# Tuning a nanobody against an integron gene cassette protein

Target, an integron gene cassette protein from Pseudomonadota: MQVSVLVILFRGRERITIHDDSIKAWSELVQFVDASWSDSHATAQICPPTAEEERIQLFFSETGASYILGEADISALAARVLPMKD

Starting nanobody, numbered sequentially along the chain: QVQLQESGGGLVQAGGSLRLSCAASGRFIIIAIMGWFRQAPGKEREFVAAVTKFEGTTYYADSVKGRFTISRDNAKNTVFLQMNSLKPEDTAVYYCAGAPKIVLKLREEDVDYWGKGTQVTVSS

Modelled complex:
């Protein structure tokens, strides 16, 4: 059973969400960027690119925020409690 | 940690075709863009092609456009490079490359994960 994990660091705060699959995690990342676009000084005056990948790249490069998008099989995770490291 | 394993290299005559594969195994980080660089003897490593996970956007170096096709099987975390109409100047070690973040253009400094490389030799 696969799950996807999204970690966003923005304005010094971590947001961690867990999703059924990577497409849902990606959708959450896109929604976060769209909701934050006008509130961020770095991006508020820039026309957001139509393509999602370009919009994501531009938002994080301009704001200095970061994200991690991960994917895991819960069966393997449940059998091991050791740290999950990059 | 992510590991990239190339296969499919070898010796082929000019005008021939070869298909490279790169399988990603591993840990928890999604590889948002995967692709290929190559390095001929005495030259700098150069970008060849890349494909993104979520939108499937493909990028090619000008020197390979129309001859090479990159594709990705997301279920197997595998990227393929179909190389047609091969020329002696395509002779190089081909490296699989991956990055966890989407970039507008995959540059060598953006790559977080490298394969060990596979030799492609195109004889005249």
């Amino acid at each position: 059973m696969q799950v996807s994990v999204l970690v966003i660091l923005f304005r010094g705060r971590e947001r961690i969400t867990i999703h059924d699959d990577s497409i849902k995690a990606w959708s959450e990342l896109v929604q976060f960027v769209d909701a934050s676009w006008s509130d961020s000084h770095a991006t508020a005056q820039i026309c957001p690119p139509t393509a999602e990948e370009e919009r994501i790249q531009l938002f994080f490069s301009e704001t200095g925020a970061s994200y991690i998008l991960g994917e895991a099989d819960i069966s393997a995770l449940a059998a091991r409690v050791l740290p999950m490291k990059d | 940690q992510v590991q990239l394993q190339e296969s499919g290299g070898g010796l082929v005559q000019a005008g021939g075709s070869l298909r490279l594969s790169c399988a990603a195994s591993g840990r928890f980080i999604i590889i948002a863009i995967m692709g290929w660089f190559r390095q001929a003897p005495g030259k700098e490593r150069e970008f060849v092609a890349a494909v993104t996970k979520f939108e499937g956007t493909t990028y090619y170096a000008d020197s390979v456009k129309g001859r090479f096709t990159i594709s990705r099987d997301n279920a197997k975390n595998t990227v393929f490079l179909q190389m047609n109409s091969l020329k002696p100047e395509d002779t190089a070690v081909y490296y699989c490359a991956g990055a966890p973040k989407i970039v507008l253009k995959l540059r060598e400094e953006d790559v977080d994960y490298w394969g060990k490389g596979t030799q492609v030799t195109v004889s005249s």

All structures and outcomes here are computed predictions, and none has been tested experimentally.

## CDR1 and CDR2 against the target's strand and helices

What happens when the binder receives F54->V/V103->T?

Prediction: The pair ranks far lower than the start. In CDR2, F54 rests against target S22, W26 and L69, while V103 in CDR3 only grazes target Q57. The model cannot place the mutant reliably. Losing the aromatic ring is the likelier cause, though this round does not separate the mutations.

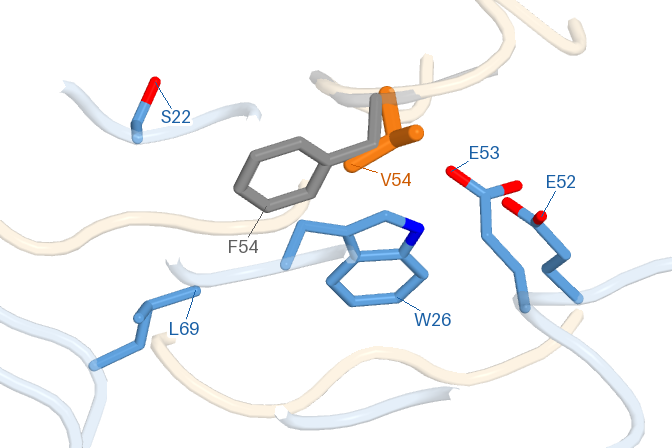
F54->V overlaid on the earlier pose, with the old side chain gray, the new one orange and target residues, including S22, W26 and L69, blue. Throughout, dashed lines are the polar contacts of just the one model drawn; the discussion ignores those that don't recur across predictions.

How does F28->L in CDR1 fare?

Prediction: Binding is essentially unchanged in the model, and F28 stays. Leucine gives up the contact with target A72 but keeps the backbone hydrogen bond to target E71, which suggests that the main chain matters more here than the ring.

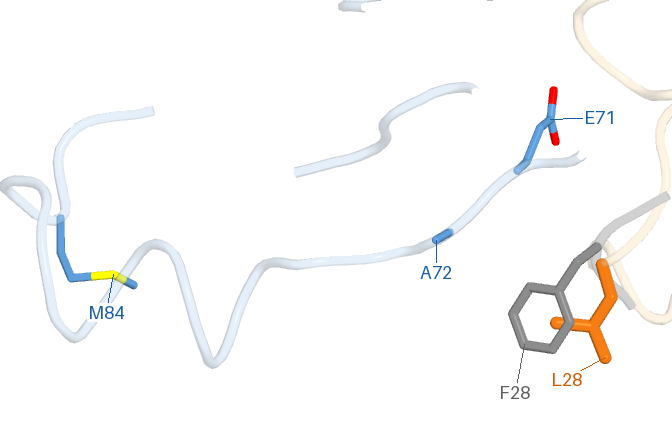
F28->L beside target E71, A72 and M84.

What about I30->F in the same loop?

Prediction: Modelled binding is reduced. I30 forms a backbone hydrogen bond with target L69 and lies along the strand from L69 to E71. With phenylalanine, no dependable binding mode emerges, perhaps because the ring holds the backbones apart.

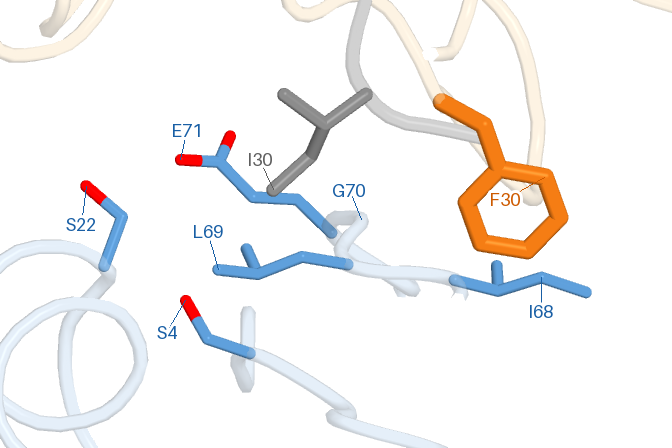
I30->F near target L69, G70 and E71.

What does T52->E do in CDR2?

Prediction: It is expected to impair binding severely. T52 touches target E53 and hydrogen-bonds to it, whereas the mutant's placement is uncertain. Replacing a hydroxyl donor with a longer, negative side chain probably turns attraction into repulsion.

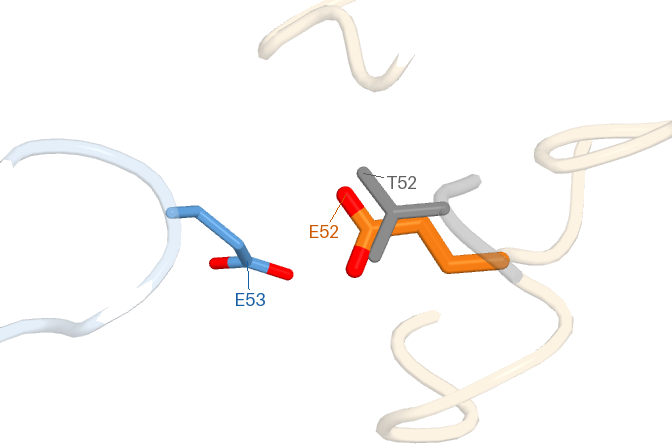
T52->E next to target E53.

## CDR3 and the nonpolar contacts

Still working from the starting design, what follows from P100->E/K105->P in CDR3?

Prediction: This pair ranks higher and becomes the best design so far. P100 has no stable target contact, while E100 brushes target I68. Position 105 makes no lasting contact before or after.

Elsewhere, binder I29 now meets target I68, and binder L104 trades its packing against target E54 and Q57 for a backbone hydrogen bond to Q57. Proline restricts the backbone, so removing one and adding another may reshape the loop, but neither mutation can be credited alone.

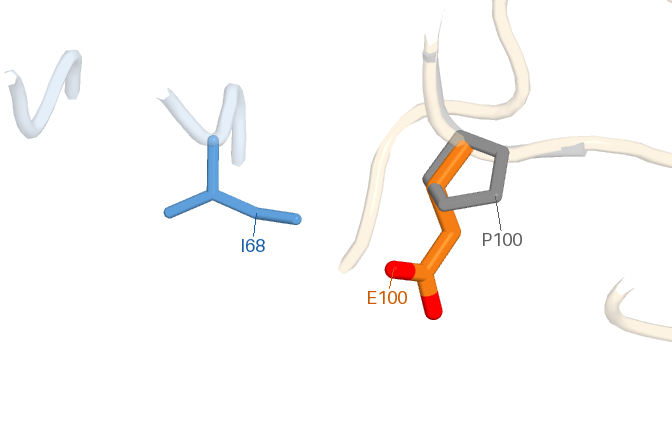
P100->E beside target I68.

With that pair carried forward, how does F54->W/I102->N compare?

Prediction: The design is much less likely to bind, by the model, and finds no reliable pose. F54 and I102 both lean on target W26. I102 also contacts target E53 and bonds through its backbone to target Y67. Tryptophan may be too large, asparagine too polar, or both.

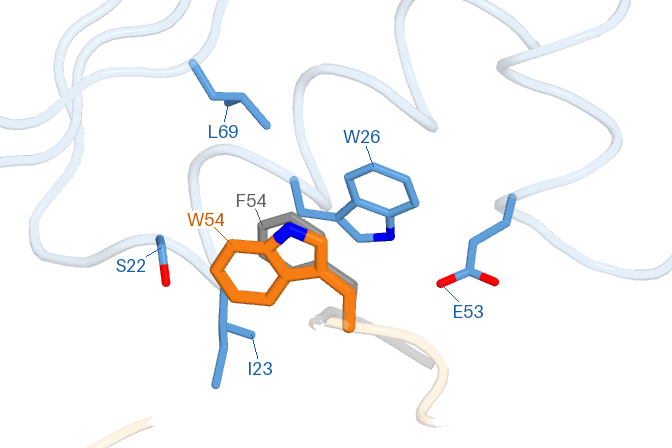
F54->W overlaid on the earlier pose, near target S22, W26 and L69.

What if the mutation is I30->Y?

Prediction: It ranks far below the best design so far. The fit of I30 along target L69, G70 and E71 gives way to an uncertain placement. Together with the phenylalanine result, this suggests too little room for an aromatic ring.

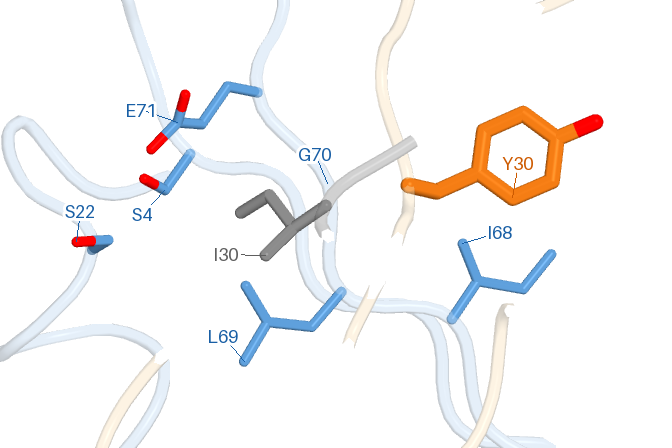
I30->Y along target I68 to E71.

How does the design respond to K101->Y in CDR3?

Prediction: Computed binding falls sharply. K101 lies against target Y67, but the tyrosine mutant cannot be positioned with confidence. A flexible lysine may settle against that ring in a way a rigid side chain cannot.

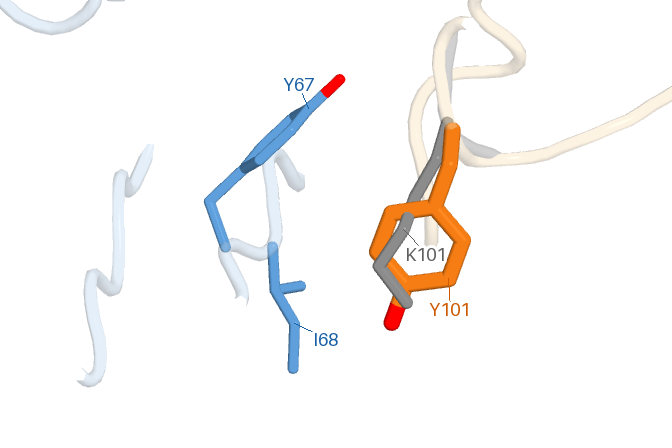
K101->Y by target Y67 and I68.

What comes of F54->I/L104->F?

Prediction: The pair ranks lower. I54 still reaches target S22 and W26 but loses L69. F104 keeps the backbone bond to target Q57 and adds packing against target E53 and Q57.

CDR1 also rearranges: F28 and I30 lose their backbone bonds to target E71 and L69, and I29 bonds to E71 instead. This altered strand pairing may outweigh the added packing, though either mutation could be responsible.

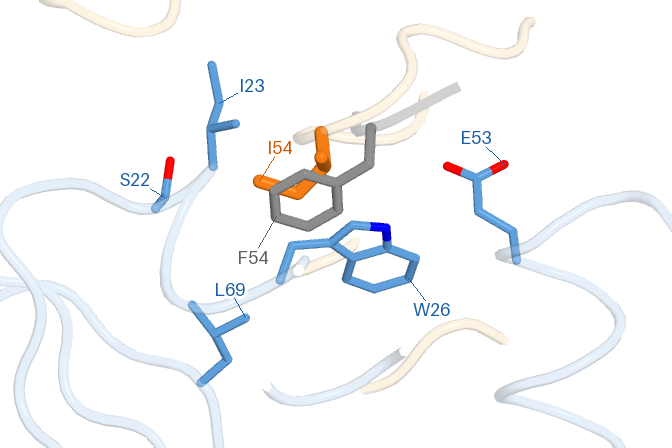
F54->I among target S22, W26 and L69.

What is the effect of I30->Y/T57->R?

Prediction: Modelled binding is greatly reduced. Beforehand, I30 pairs with target L69 and binder T57 hydrogen-bonds to target E53; afterwards, the model has no trustworthy pose. I30->Y already ranks far lower alone, so this round says little about arginine.

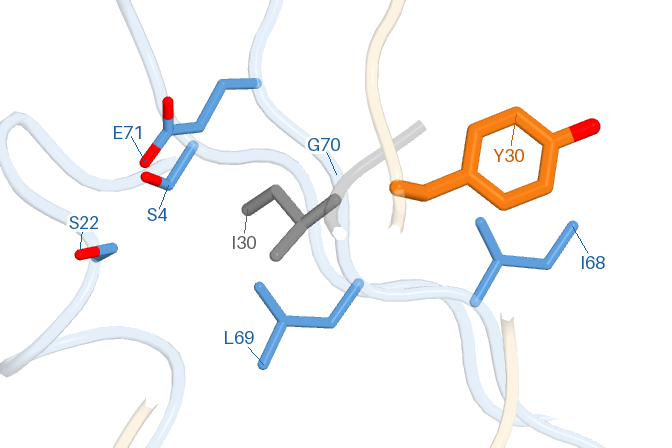
I30->Y, from the double mutant, near target L69, G70 and E71.

Where does I102->F land?

Prediction: It ranks lower. Phenylalanine still contacts target W26 and E53, but the backbone hydrogen bond to target Y67 disappears. The bulky ring probably nudges CDR3 out of position.

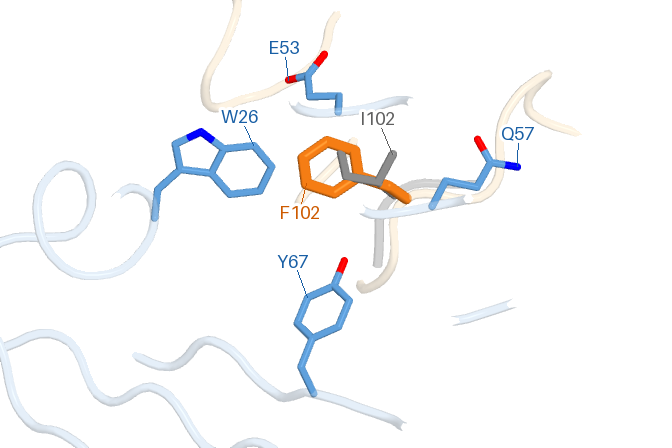
I102->F amid target W26, E53, Q57 and Y67.

## Around target W26, E52 and E53

What does E55->K do in CDR2?

Prediction: Modelled binding is improved, giving a new best design so far. E55 hydrogen-bonds to the backbone of target E52 and E53, but holds its negative charge close to both. K55 loses the hydrogen bonds, keeps the packing and forms a salt bridge with target E52. Relief of repulsion, with some added attraction, plausibly explains the gain.

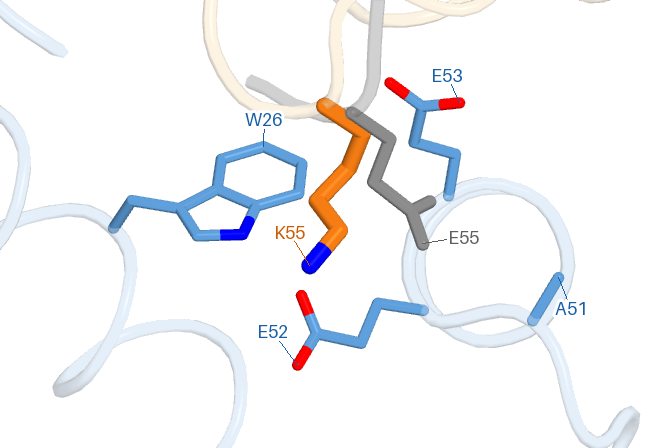
E55->K facing target E52 and E53.

With K55 in place, how does A32->V in CDR1 fare?

Prediction: It ranks higher and is carried forward. Alanine has no persistent target contact, and valine just reaches target L69. It may fill a small gap or steady the loop, but so light a contact does not fully explain the result.

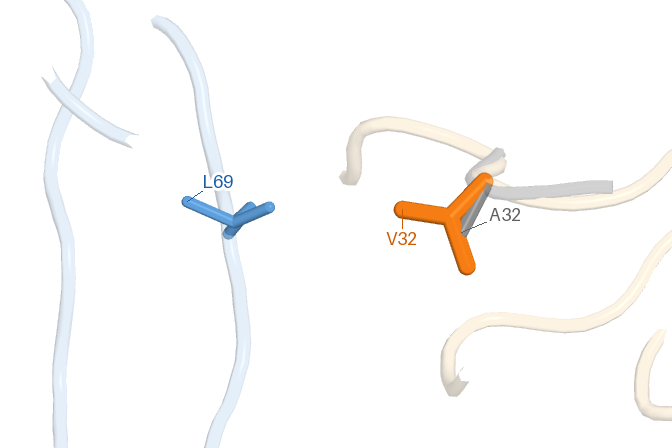
A32->V near target L69.

What happens with I102->V?

Prediction: Expected binding is about the same, so I102 stays. Valine preserves the packing against target W26 and E53 and the backbone bond to target Y67. The extra carbon of isoleucine seems dispensable.

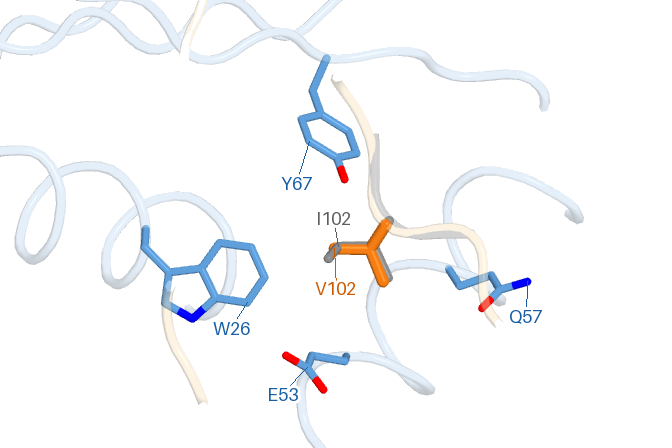
I102->V with target W26, E53 and Y67.

And V32->Y?

Prediction: This design ranks far lower. Where valine skims target L69, tyrosine presses against target W26 and E53 and hydrogen-bonds to E53, while binder I102 gains a contact with target I56. These added contacts do not explain the drop, although crowding is one possibility.

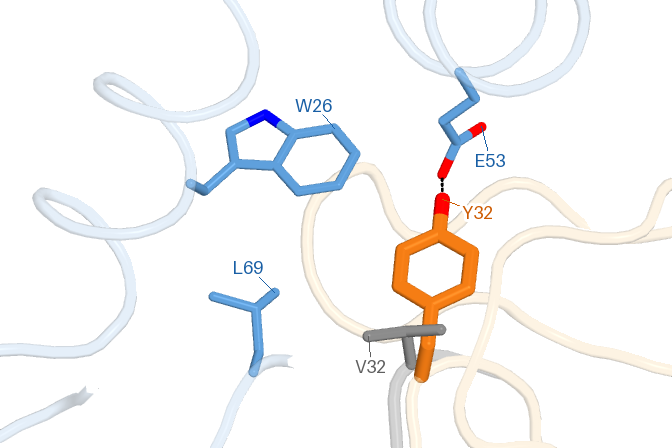
V32->Y among target W26, E53 and L69.

How does I102->M compare?

Prediction: The ranking hardly moves, and isoleucine is retained. Methionine makes the same contacts with target W26, E53 and Y67, perhaps because it can bend where phenylalanine cannot. Binder K55 loses its salt bridge to target E52 without evident cost.

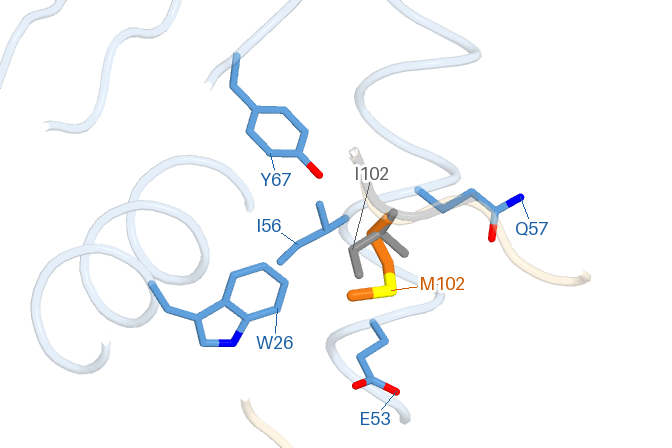
I102->M near target W26, E53, I56 and Y67.

What does V103->T do by itself?

Prediction: Computed binding is effectively unchanged, and V103 stays. Either residue only grazes target Q57. Binder L104 gains contact with target E53, and the K55 salt bridge again drops out. This tolerance points to F54->V as the damaging mutation in the first round, although the surrounding sequence now differs.

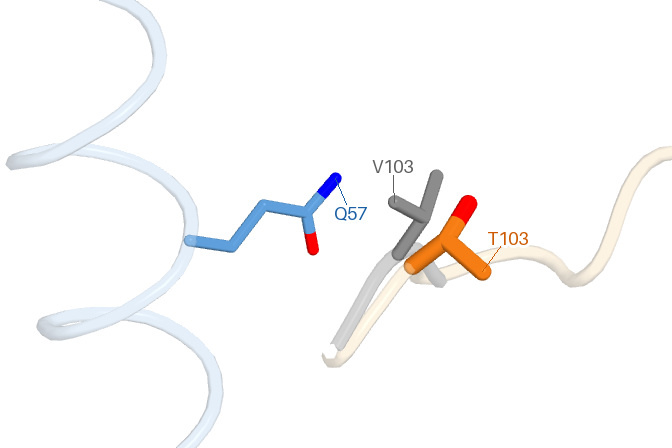
V103->T beside target Q57.

What results from V32->S/K55->N?

Prediction: The pair is expected to impair binding and is not kept. S32, like valine, lightly touches target L69. N55 stays against target E52 and E53, with a hydrogen bond to E52 replacing the salt bridge. The cost could come from lost positive charge, lost nonpolar surface at position 32, or both.

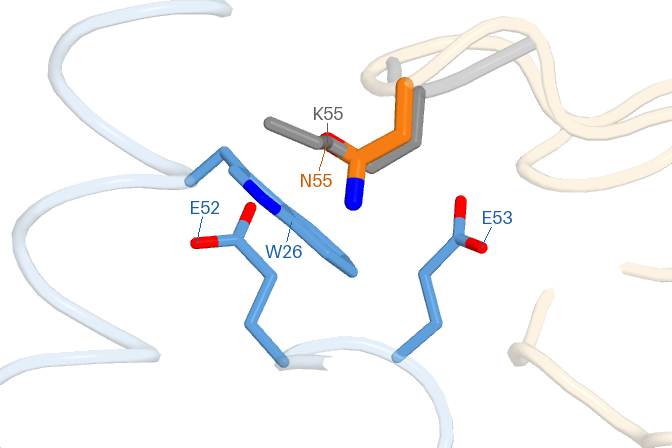
K55->N near target W26, E52 and E53.

## The whole interface

The best design overall carries A32->V/E55->K/P100->E/K105->P. It ranks far higher than the start, and the model is moderately confident in its interface.

Final sequence: QVQLQESGGGLVQAGGSLRLSCAASGRFIIIVIMGWFRQAPGKEREFVAAVTKFKGTTYYADSVKGRFTISRDNAKNTVFLQMNSLKPEDTAVYYCAGAEKIVLPLREEDVDYWGKGTQVTVSS

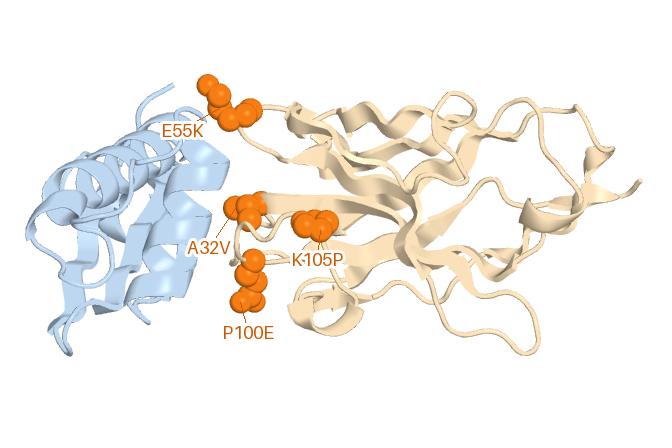
The final complex, with the target pale blue, the binder pale orange and side chains that differ from the start as orange spheres.

The predictions favor a binder whose CDR1 backbone, at positions 28 and 30, pairs with target E71 and L69. Position 28 accepts leucine, while position 30 prefers isoleucine to an aromatic ring. Alongside, binder R27 forms a salt bridge with target E71, I29 and E100 meet target I68, and K101 lies on target Y67.

Around target W26, the model favors phenylalanine at binder position 54, though its replacements appear only in double mutants, and isoleucine, valine or methionine at 102. The target's acidic E52 and E53 suit the binder's small hydrogen-bonding T52 and T57 and its positive K55. Valine is the preferred residue among those tried at 32.

The changes to avoid, by these predictions, are negative charge at binder positions 52 and 55 and aromatic bulk at 30, 32, 101 and 102, even where a ring adds contacts.